# Tuning a nanobody against a DUF4404 family protein

The target is a DUF4404 family protein from Burkholderiales, or possibly one domain of it.

Target sequence: MSQVDRLIEQHILESESHLRHIDELMDQARETSAPLHPALQARLSEIDQMRQAVADDLAGLRMDTGSGDPVQVRSTLQTLGAELEKALAAVMDTGRH

Starting nanobody, numbered sequentially along its chain: QVQLQESGGGLVQAGGSLRLSCAASGSIGTINLMGWYRQAPGKQREFVAISYSDLTLYAGSVKGRFTISRDNAKNTVYLQMNSLEPEDTAVYYCNVFYDGVNYWGQGTQVTVSA

Predicted structure:
């Protein structure tokens, strides 16, 4: 019981950290890069749609409600973060010179 | 335990289509997270597509050409690949998440000739 609870809590904490990082990167992109790059705006919208669904499941895990799975939530947020970083890197490379 | 079997790979000319299948067997219920990844020779494995609940996300390089879908009655996930290009050549792996565990297939080769 308590060992399983620690593992679940660790997944939730890591997921909350991933989500904060995603939100920080999206806020930065919206303020600086996205207005100049329609392709980035579209990609941010795609990522944000899935981010919101995963964030809702994460909130349910924290509140001990809903049917989200802690490993699923963490894995999906890791993928979304990686895709967001790729999208931002591509724009930054293009705009450097 | 869940076992995954990919199929549907092969050799196809550029512009062609393939449909990959990944059949999940074992004691399974609802599968909520499914995905496809690929690895070309000498490159790192890269994301292709995921399905989370009723939402999907694709890698930018395949969006508009590839479609992920599932048939829950057969416990099977599909990747429809249209307008194939030589750069799509890779071993394709399915990923199924069930009951707290990530499962990976052993891969199916897709080769797209010019």
């Amino acid at each position: 019981m308590s060992q399983v609870d620690r593992l679940i809590e660790q997944h939730i904490l890591e997921s909350e950290s991933h989500l904060r990082h995603i939100d920080e990167l999206m806020d930065q992109a919206r303020e600086t890069s996205a207005p100049l790059h329609p392709a980035l705006q579209a990609r941010l919208s795609e990522i944000d749609q899935m981010r919101q669904a995963v964030a809702d499941d994460l909130a349910g895990l924290r509140m001990d409600t809903g049917s989200g799975d802690p490993v699923q939530v963490r894995s999906t947020l890791q993928t979304l973060g990686a895709e967001l970083e790729k999208a931002l890197a591509a724009v930054m490379d293009t705009g450097r010179h | 335990q869940v076992q995954l079997q990919e199929s549907g790979g092969g050799l196809v000319q550029a512009g062609g289509s393939l449909r990959l299948s990944c059949a999940a067997s074992g004691s399974i219920g609802t599968i909520n997270l499914m995905g496809w990844y690929r690895q070309a020779p000498g490159k790192q494995r890269e994301f292709v597509a995921i399905s989370y609940s009723d939402l999907t996300l694709y890698a930018g390089s395949v969006k508009g050409r590839f479609t992920i879908s599932r048939d829950n009655a057969k416990n099977t996930v599909y990747l429809q690949m249209n307008s194939l290009e030589p750069e799509d050549t890779a071993v394709y792996y399915c990923n199924v998440f069930y009951d707290g565990v990530n499962y990976w297939g052993q891969g199916t080769q897709v080769t797209v000739s010019a």

All structures and binding outcomes here come from computer predictions rather than measurements.

## 1. What does Y58R do in CDR2?

Y58R is computed to be strongly unfavorable. Nanobody Y58 hydrogen-bonds through its backbone to target R43, but the arginine variant has no reliable placement on the target. A positive charge so near R43 may be repelled. The starting design remains the current lead.

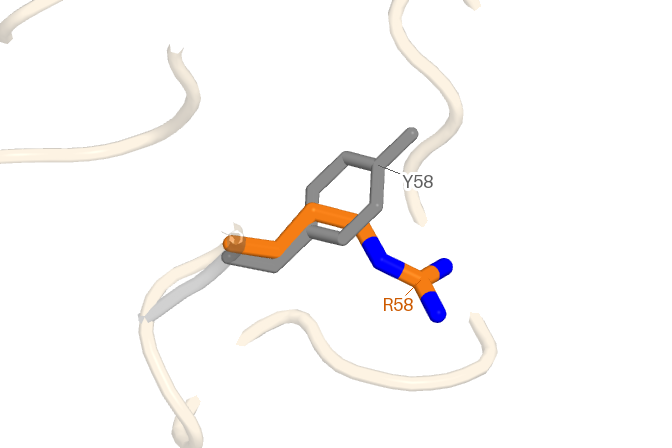
Y58R is overlaid on the earlier pose with the old side chain gray and the new one orange, and no target residue (blue in these close-ups) is near enough to draw. Each close-up shows one of several predicted models, with close polar atoms joined by dashes; the text counts only contacts that most of the models share.

## 2. How does Y58L fare at the same position?

With Y58L the modelled interface improves, and this variant becomes the current lead. The backbone hydrogen bond to target R43 persists, so the contacts do not explain the gain. A smaller, uncharged side chain may simply suit this part of the loop.

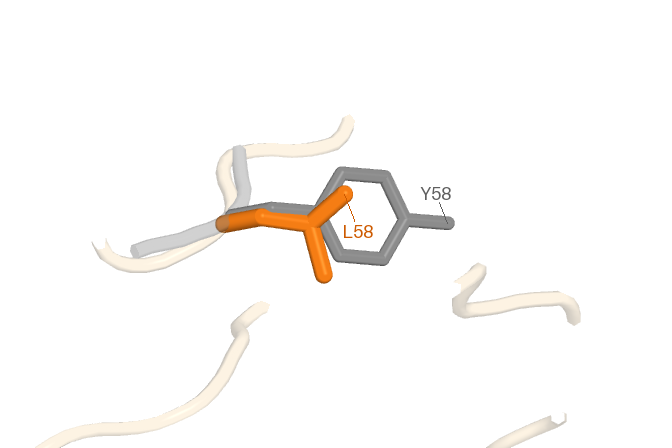
Y58L is shown with no target residue close enough to appear.

## 3. What happens next door with A59Q?

A59Q is predicted to be very harmful. The nanobody's alanine only grazes target R43 and E83, yet glutamine leaves the binding pose uncertain. There may be little room for a longer side chain beside that charged pair.

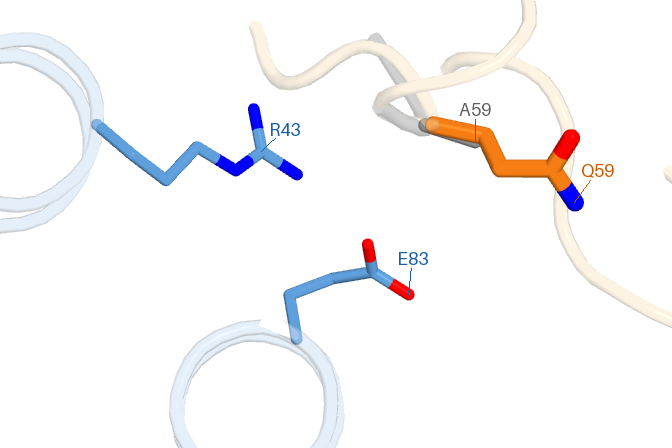
A59Q is superimposed on the earlier pose beside target R43 and E83.

## 4. Does L33I make a difference in CDR1?

The modelled interface deteriorates with L33I. Both leucine and isoleucine rest against target Q72, so no lost contact accounts for this. Isoleucine branches closer to the backbone, which could make the fit less comfortable.

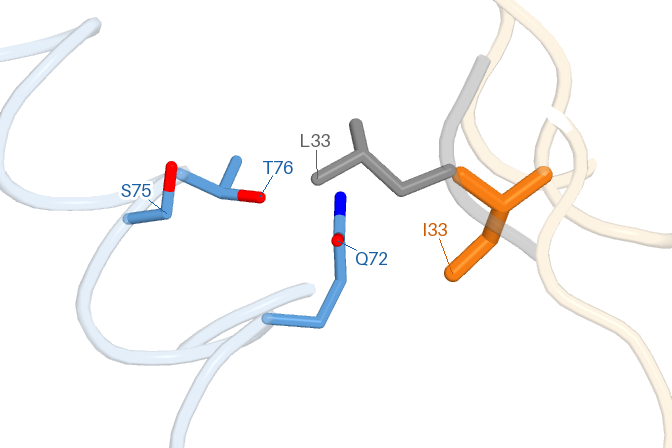
L33I appears with target Q72, S75 and T76.

## 5. What is the effect of L57Q?

L57Q is computed to be highly unfavorable. Nanobody L57 lies against target E46 and M50, and with glutamine the prediction cannot settle on a complex. Leucine and methionine make a natural hydrophobic pair, which a polar amide probably weakens.

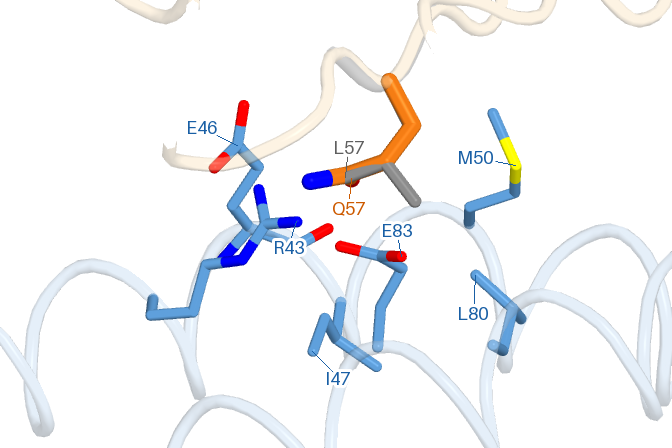
L57Q is placed on the earlier pose among target R43, E46, I47, M50, L80 and E83.

## 6. How does CDR3 respond to Y98P?

The modelled interface deteriorates sharply with Y98P. The tyrosine merely brushes target Q72, but the proline variant yields no dependable pose. Proline restricts the backbone and lacks an amide hydrogen, so it may distort the loop that holds nanobody F97 and G100 against the target.

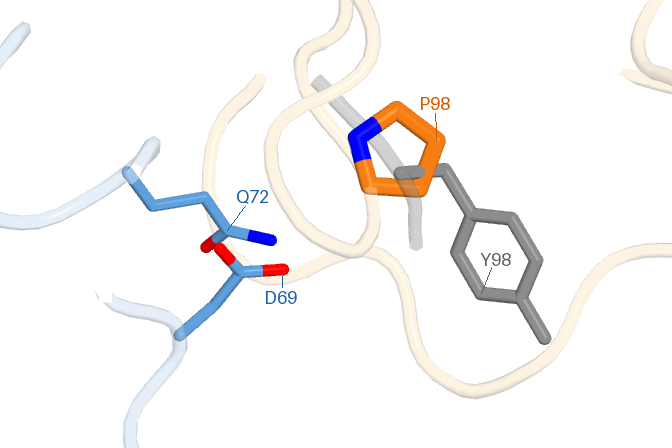
Y98P is overlaid on the earlier pose near target D69 and Q72.

## 7. What comes of I50Y?

I50Y is predicted to do substantial harm. Nanobody I50 makes a hydrophobic contact with target M50, whereas the tyrosine variant cannot be placed with confidence. A long, rigid ring with a polar tip may fit poorly against this helical surface.

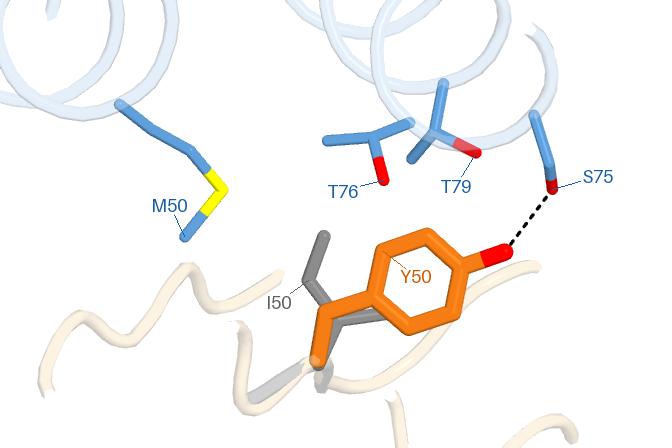
I50Y is shown beside target M50, S75, T76 and T79.

## 8. What does G100L do to the fit?

G100L is computed to be very unfavorable. The nanobody's glycine forms a backbone hydrogen bond with D69 in a target loop, and leucine leaves the complex ill defined. A branched, greasy side chain may be a poor neighbor for that acidic residue.

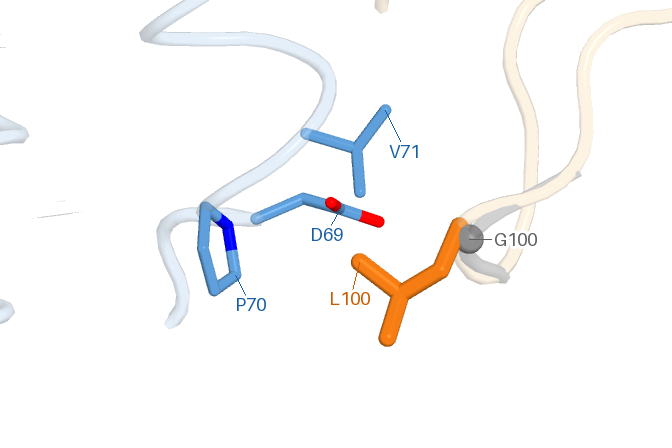
G100L is superimposed on the earlier pose with target D69, P70 and V71.

## 9. How does Y52W compare with the tyrosine?

With Y52W, the modelled interface deteriorates badly and no trustworthy pose emerges. Nanobody Y52 nestles against target M50, V54 and T76 while hydrogen-bonding to D57. Tryptophan keeps the aromatic character, but it is wider and lacks the hydroxyl, so it probably cannot do both jobs.

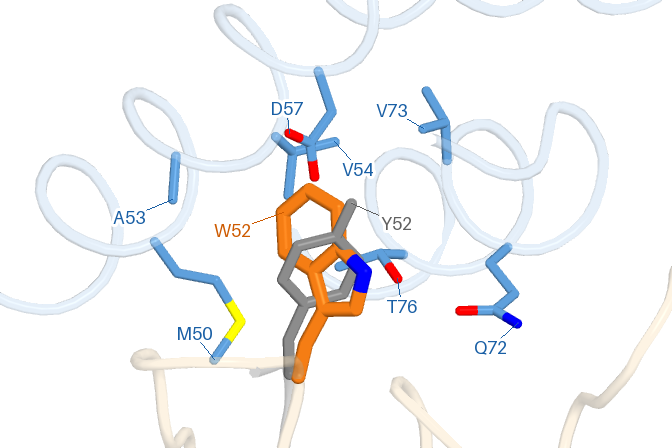
Y52W is laid over the earlier pose among target M50, A53, V54, D57, Q72, V73 and T76.

## 10. What happens when I50W/Y52M/L55S are combined?

I50W/Y52M/L55S is predicted to be severely harmful, leaving the nanobody's placement unresolved. All the original residues contact target M50. Tryptophan adds bulk, methionine gives up the hydroxyl suited to target D57, and serine removes hydrophobic surface. Any of these could contribute, and this variant cannot separate them.

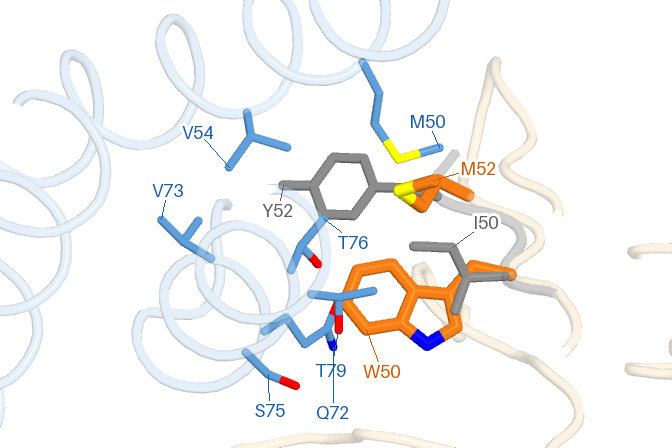
Y52M and I50W are overlaid on the earlier pose with target M50, V54, Q72, V73, S75, T76 and T79.

## 11. Does the charge reversal D99R matter?

D99R is predicted to be harmless but no real help, so the current lead keeps its aspartate. Either side chain makes only glancing contact with target D69. Arginine could in principle pair with that acid, but no salt bridge appears.

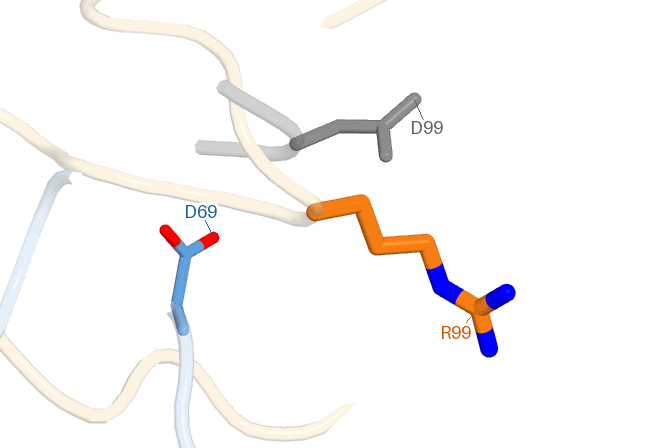
D99R is shown next to target D69.

## 12. How does N32Y/A59K/F97Y fare?

N32Y/A59K/F97Y is computed to be strongly unfavorable, with no convincing pose. In the current lead, N32 skims target Q72 and A59 skims target R43 and E83. Nanobody F97 leans on target V71, Q72 and S75, with a backbone hydrogen bond to Q72. Lysine at 59 may repeat the trouble seen with glutamine, though either tyrosine could share the blame.

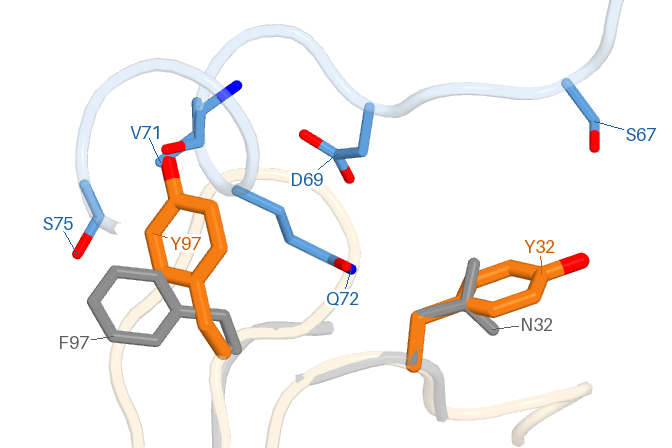
F97Y and N32Y are set on the earlier pose near target S67, D69, V71, Q72 and S75.

## 13. What does L33P change?

L33P is predicted to be harmful. Leucine sits against target Q72, while proline hardly reaches it. Nanobody D99 gains a backbone hydrogen bond to target D69, but that apparently does not offset the looser contact or proline's constraint on CDR1.

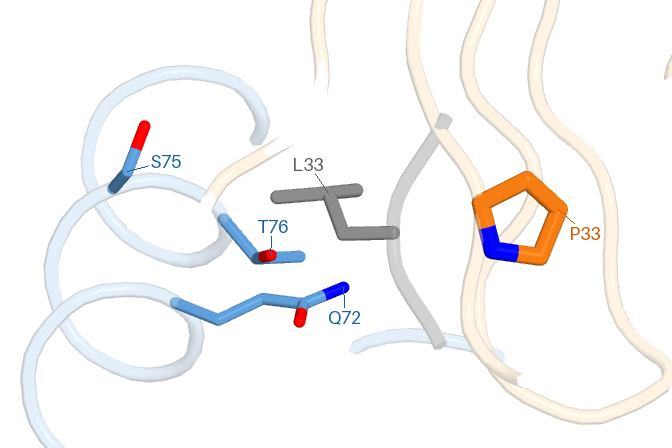
L33P appears alongside target Q72, S75 and T76.

## 14. What is the result of T56W?

The modelled interface deteriorates greatly with T56W. The threonine has only a faint contact with target M50, and the tryptophan variant finds no reliable pose. The large ring may disturb nanobody L55 and L57, which both rest on that methionine.

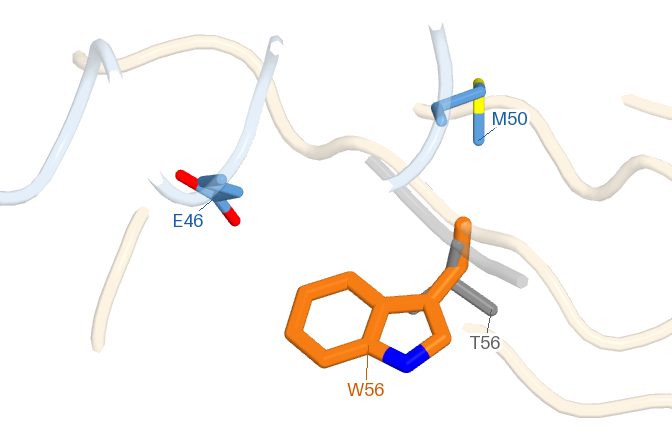
T56W is superimposed on the earlier pose by target E46 and M50.

## 15. How does L33F sit against the target?

L33F is computed to be highly unfavorable. Leucine's contact with target Q72 gives way to a complex the prediction cannot pin down. With isoleucine and proline also losing ground, this position seems sensitive to shape, and an aromatic ring may be too large.

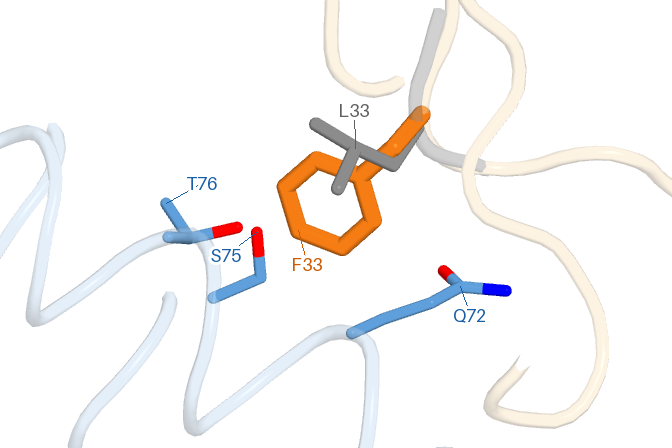
L33F is overlaid on the earlier pose with target Q72, S75 and T76.

## 16. What does T56W/A59S/G100I do?

T56W/A59S/G100I is predicted to be very harmful, and the pose is again uncertain. The original residues lightly touch target M50 (from T56) and R43 and E83 (from A59), while G100 bonds through its backbone to target D69. T56W did comparable damage alone, so little can be inferred about the serine or isoleucine.

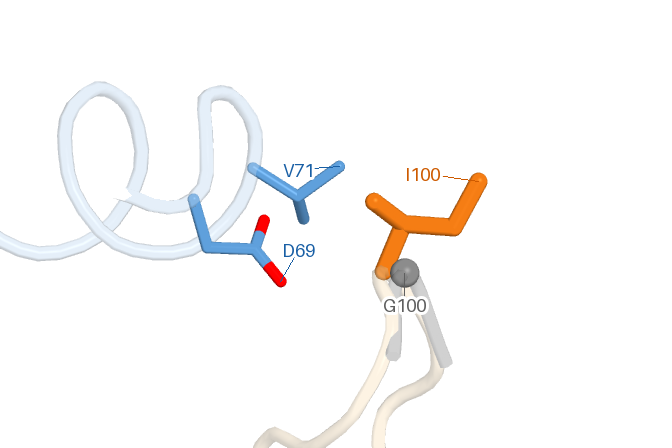
G100I is placed on the earlier pose near target D69 and V71.

## 17. What happens with F97K?

F97K is predicted to be helpful, and it joins Y58L in the current lead. Lysine keeps the phenylalanine's packing against target V71 and S75 and its backbone hydrogen bond to Q72. It gives up packing against Q72 but adds a hydrogen bond to S75. Elsewhere, nanobody L57 comes into contact with target E83.

Lysine's hydrocarbon stem can cover a valine while its amine donates hydrogen bonds, which probably suits this partly polar patch.

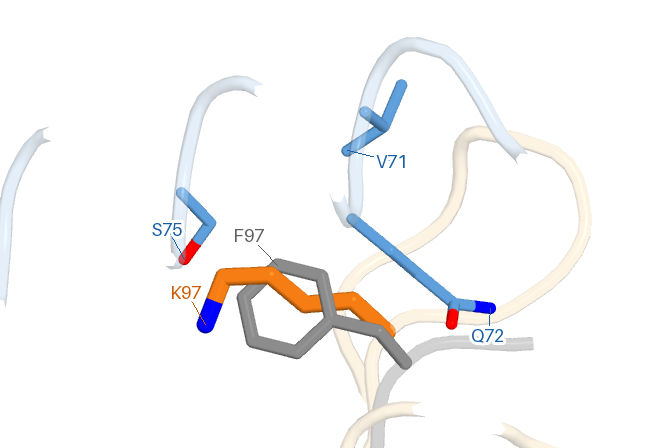
F97K is shown with target V71, Q72 and S75.

## 18. How does L33N/G100K/N102D compare?

The modelled interface improves with L33N/G100K/N102D, and all three mutations enter the current lead. N33 still lies against target Q72, though without the backbone hydrogen bond L33 made in the previous lead. G100 had been only skirting target D69 and V71, whereas K100 forms a backbone hydrogen bond to D69 and rests on P70. Nanobody position 102 makes no lasting target contact before or after.

Other contacts shift too. Nanobody G60 and D99 gain backbone hydrogen bonds to target E83 and D69, respectively, and K97 settles against target Q72. Nanobody N32 loses its backbone hydrogen bond to target Q72, I50 its packing against target T79, and Y52 its packing against target D57.

Asparagine is a polar residue of roughly leucine's shape, and lysine may suit the acidic target loop better than leucine did. Neither was tested alone, however, so the credit belongs to the whole set.

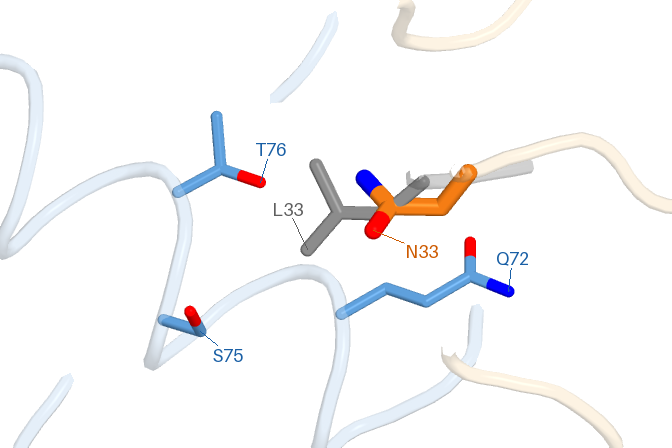
L33N appears beside target Q72, S75 and T76.

## 19. What effect does A59H have?

A59H is computed to be unfavorable and is not kept. Like alanine, histidine only grazes target R43 and E83, though it also brushes K86. Nanobody Y52 regains packing against target D57, but G60 loses its backbone hydrogen bond to target E83. The larger ring may nudge this stretch of backbone out of position.

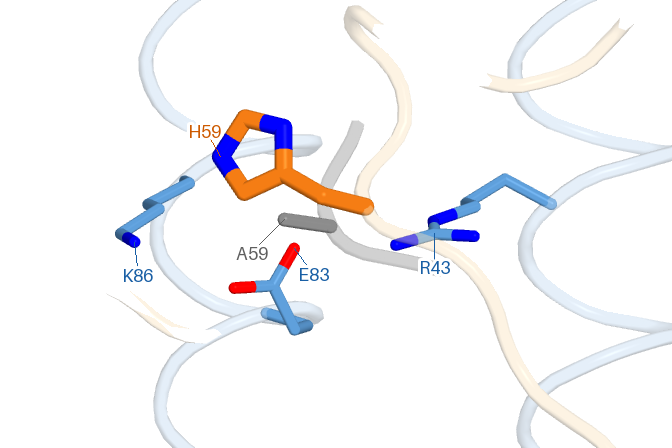
A59H is shown near target R43, E83 and K86.

## What does this target want from a binder?

The best design carries L33N/Y58L/F97K/G100K/N102D. Its interface is predicted with confidence and is computed to be much more favorable than the starting one.

Final nanobody: QVQLQESGGGLVQAGGSLRLSCAASGSIGTINNMGWYRQAPGKQREFVAISYSDLTLLAGSVKGRFTISRDNAKNTVYLQMNSLEPEDTAVYYCNVKYDKVDYWGQGTQVTVSA

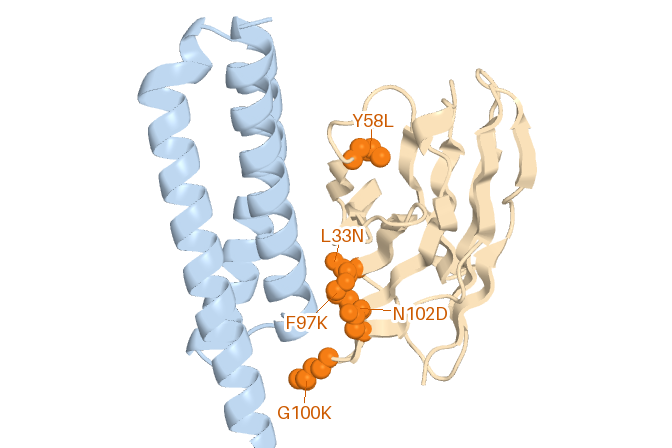
The whole final complex is shown with the target pale blue, the nanobody pale orange and the mutated side chains as orange spheres.

The predictions favor keeping nanobody I50, Y52, L55 and L57 as a hydrophobic cluster around target M50. Tyrosine suits position 52, where it also covers target V54, Q72 and T76 and hydrogen-bonds to D57. From the framework, F47 lies against target T79 and E83, and K63 forms a salt bridge with target E46, though neither was varied.

Around target residues 69 to 75, the predictions favor polar side chains and backbone hydrogen bonds. Nanobody K97 combines packing with bonds to target Q72 and S75, while D99 and K100 bond through their backbones to target D69. N33 and K100 are supported only as a set with D102. Near target R43 and E83, leucine at nanobody position 58 and a small alanine at 59 fare best, with the backbones of L58 and G60 supplying hydrogen bonds.

On the nanobody, the predictions argue against larger aromatic rings at 33, 50, 52 and 56, proline at 33 or 98, isoleucine at 33, glutamine at 57, arginine at 58, bulkier residues at 59 and leucine at 100.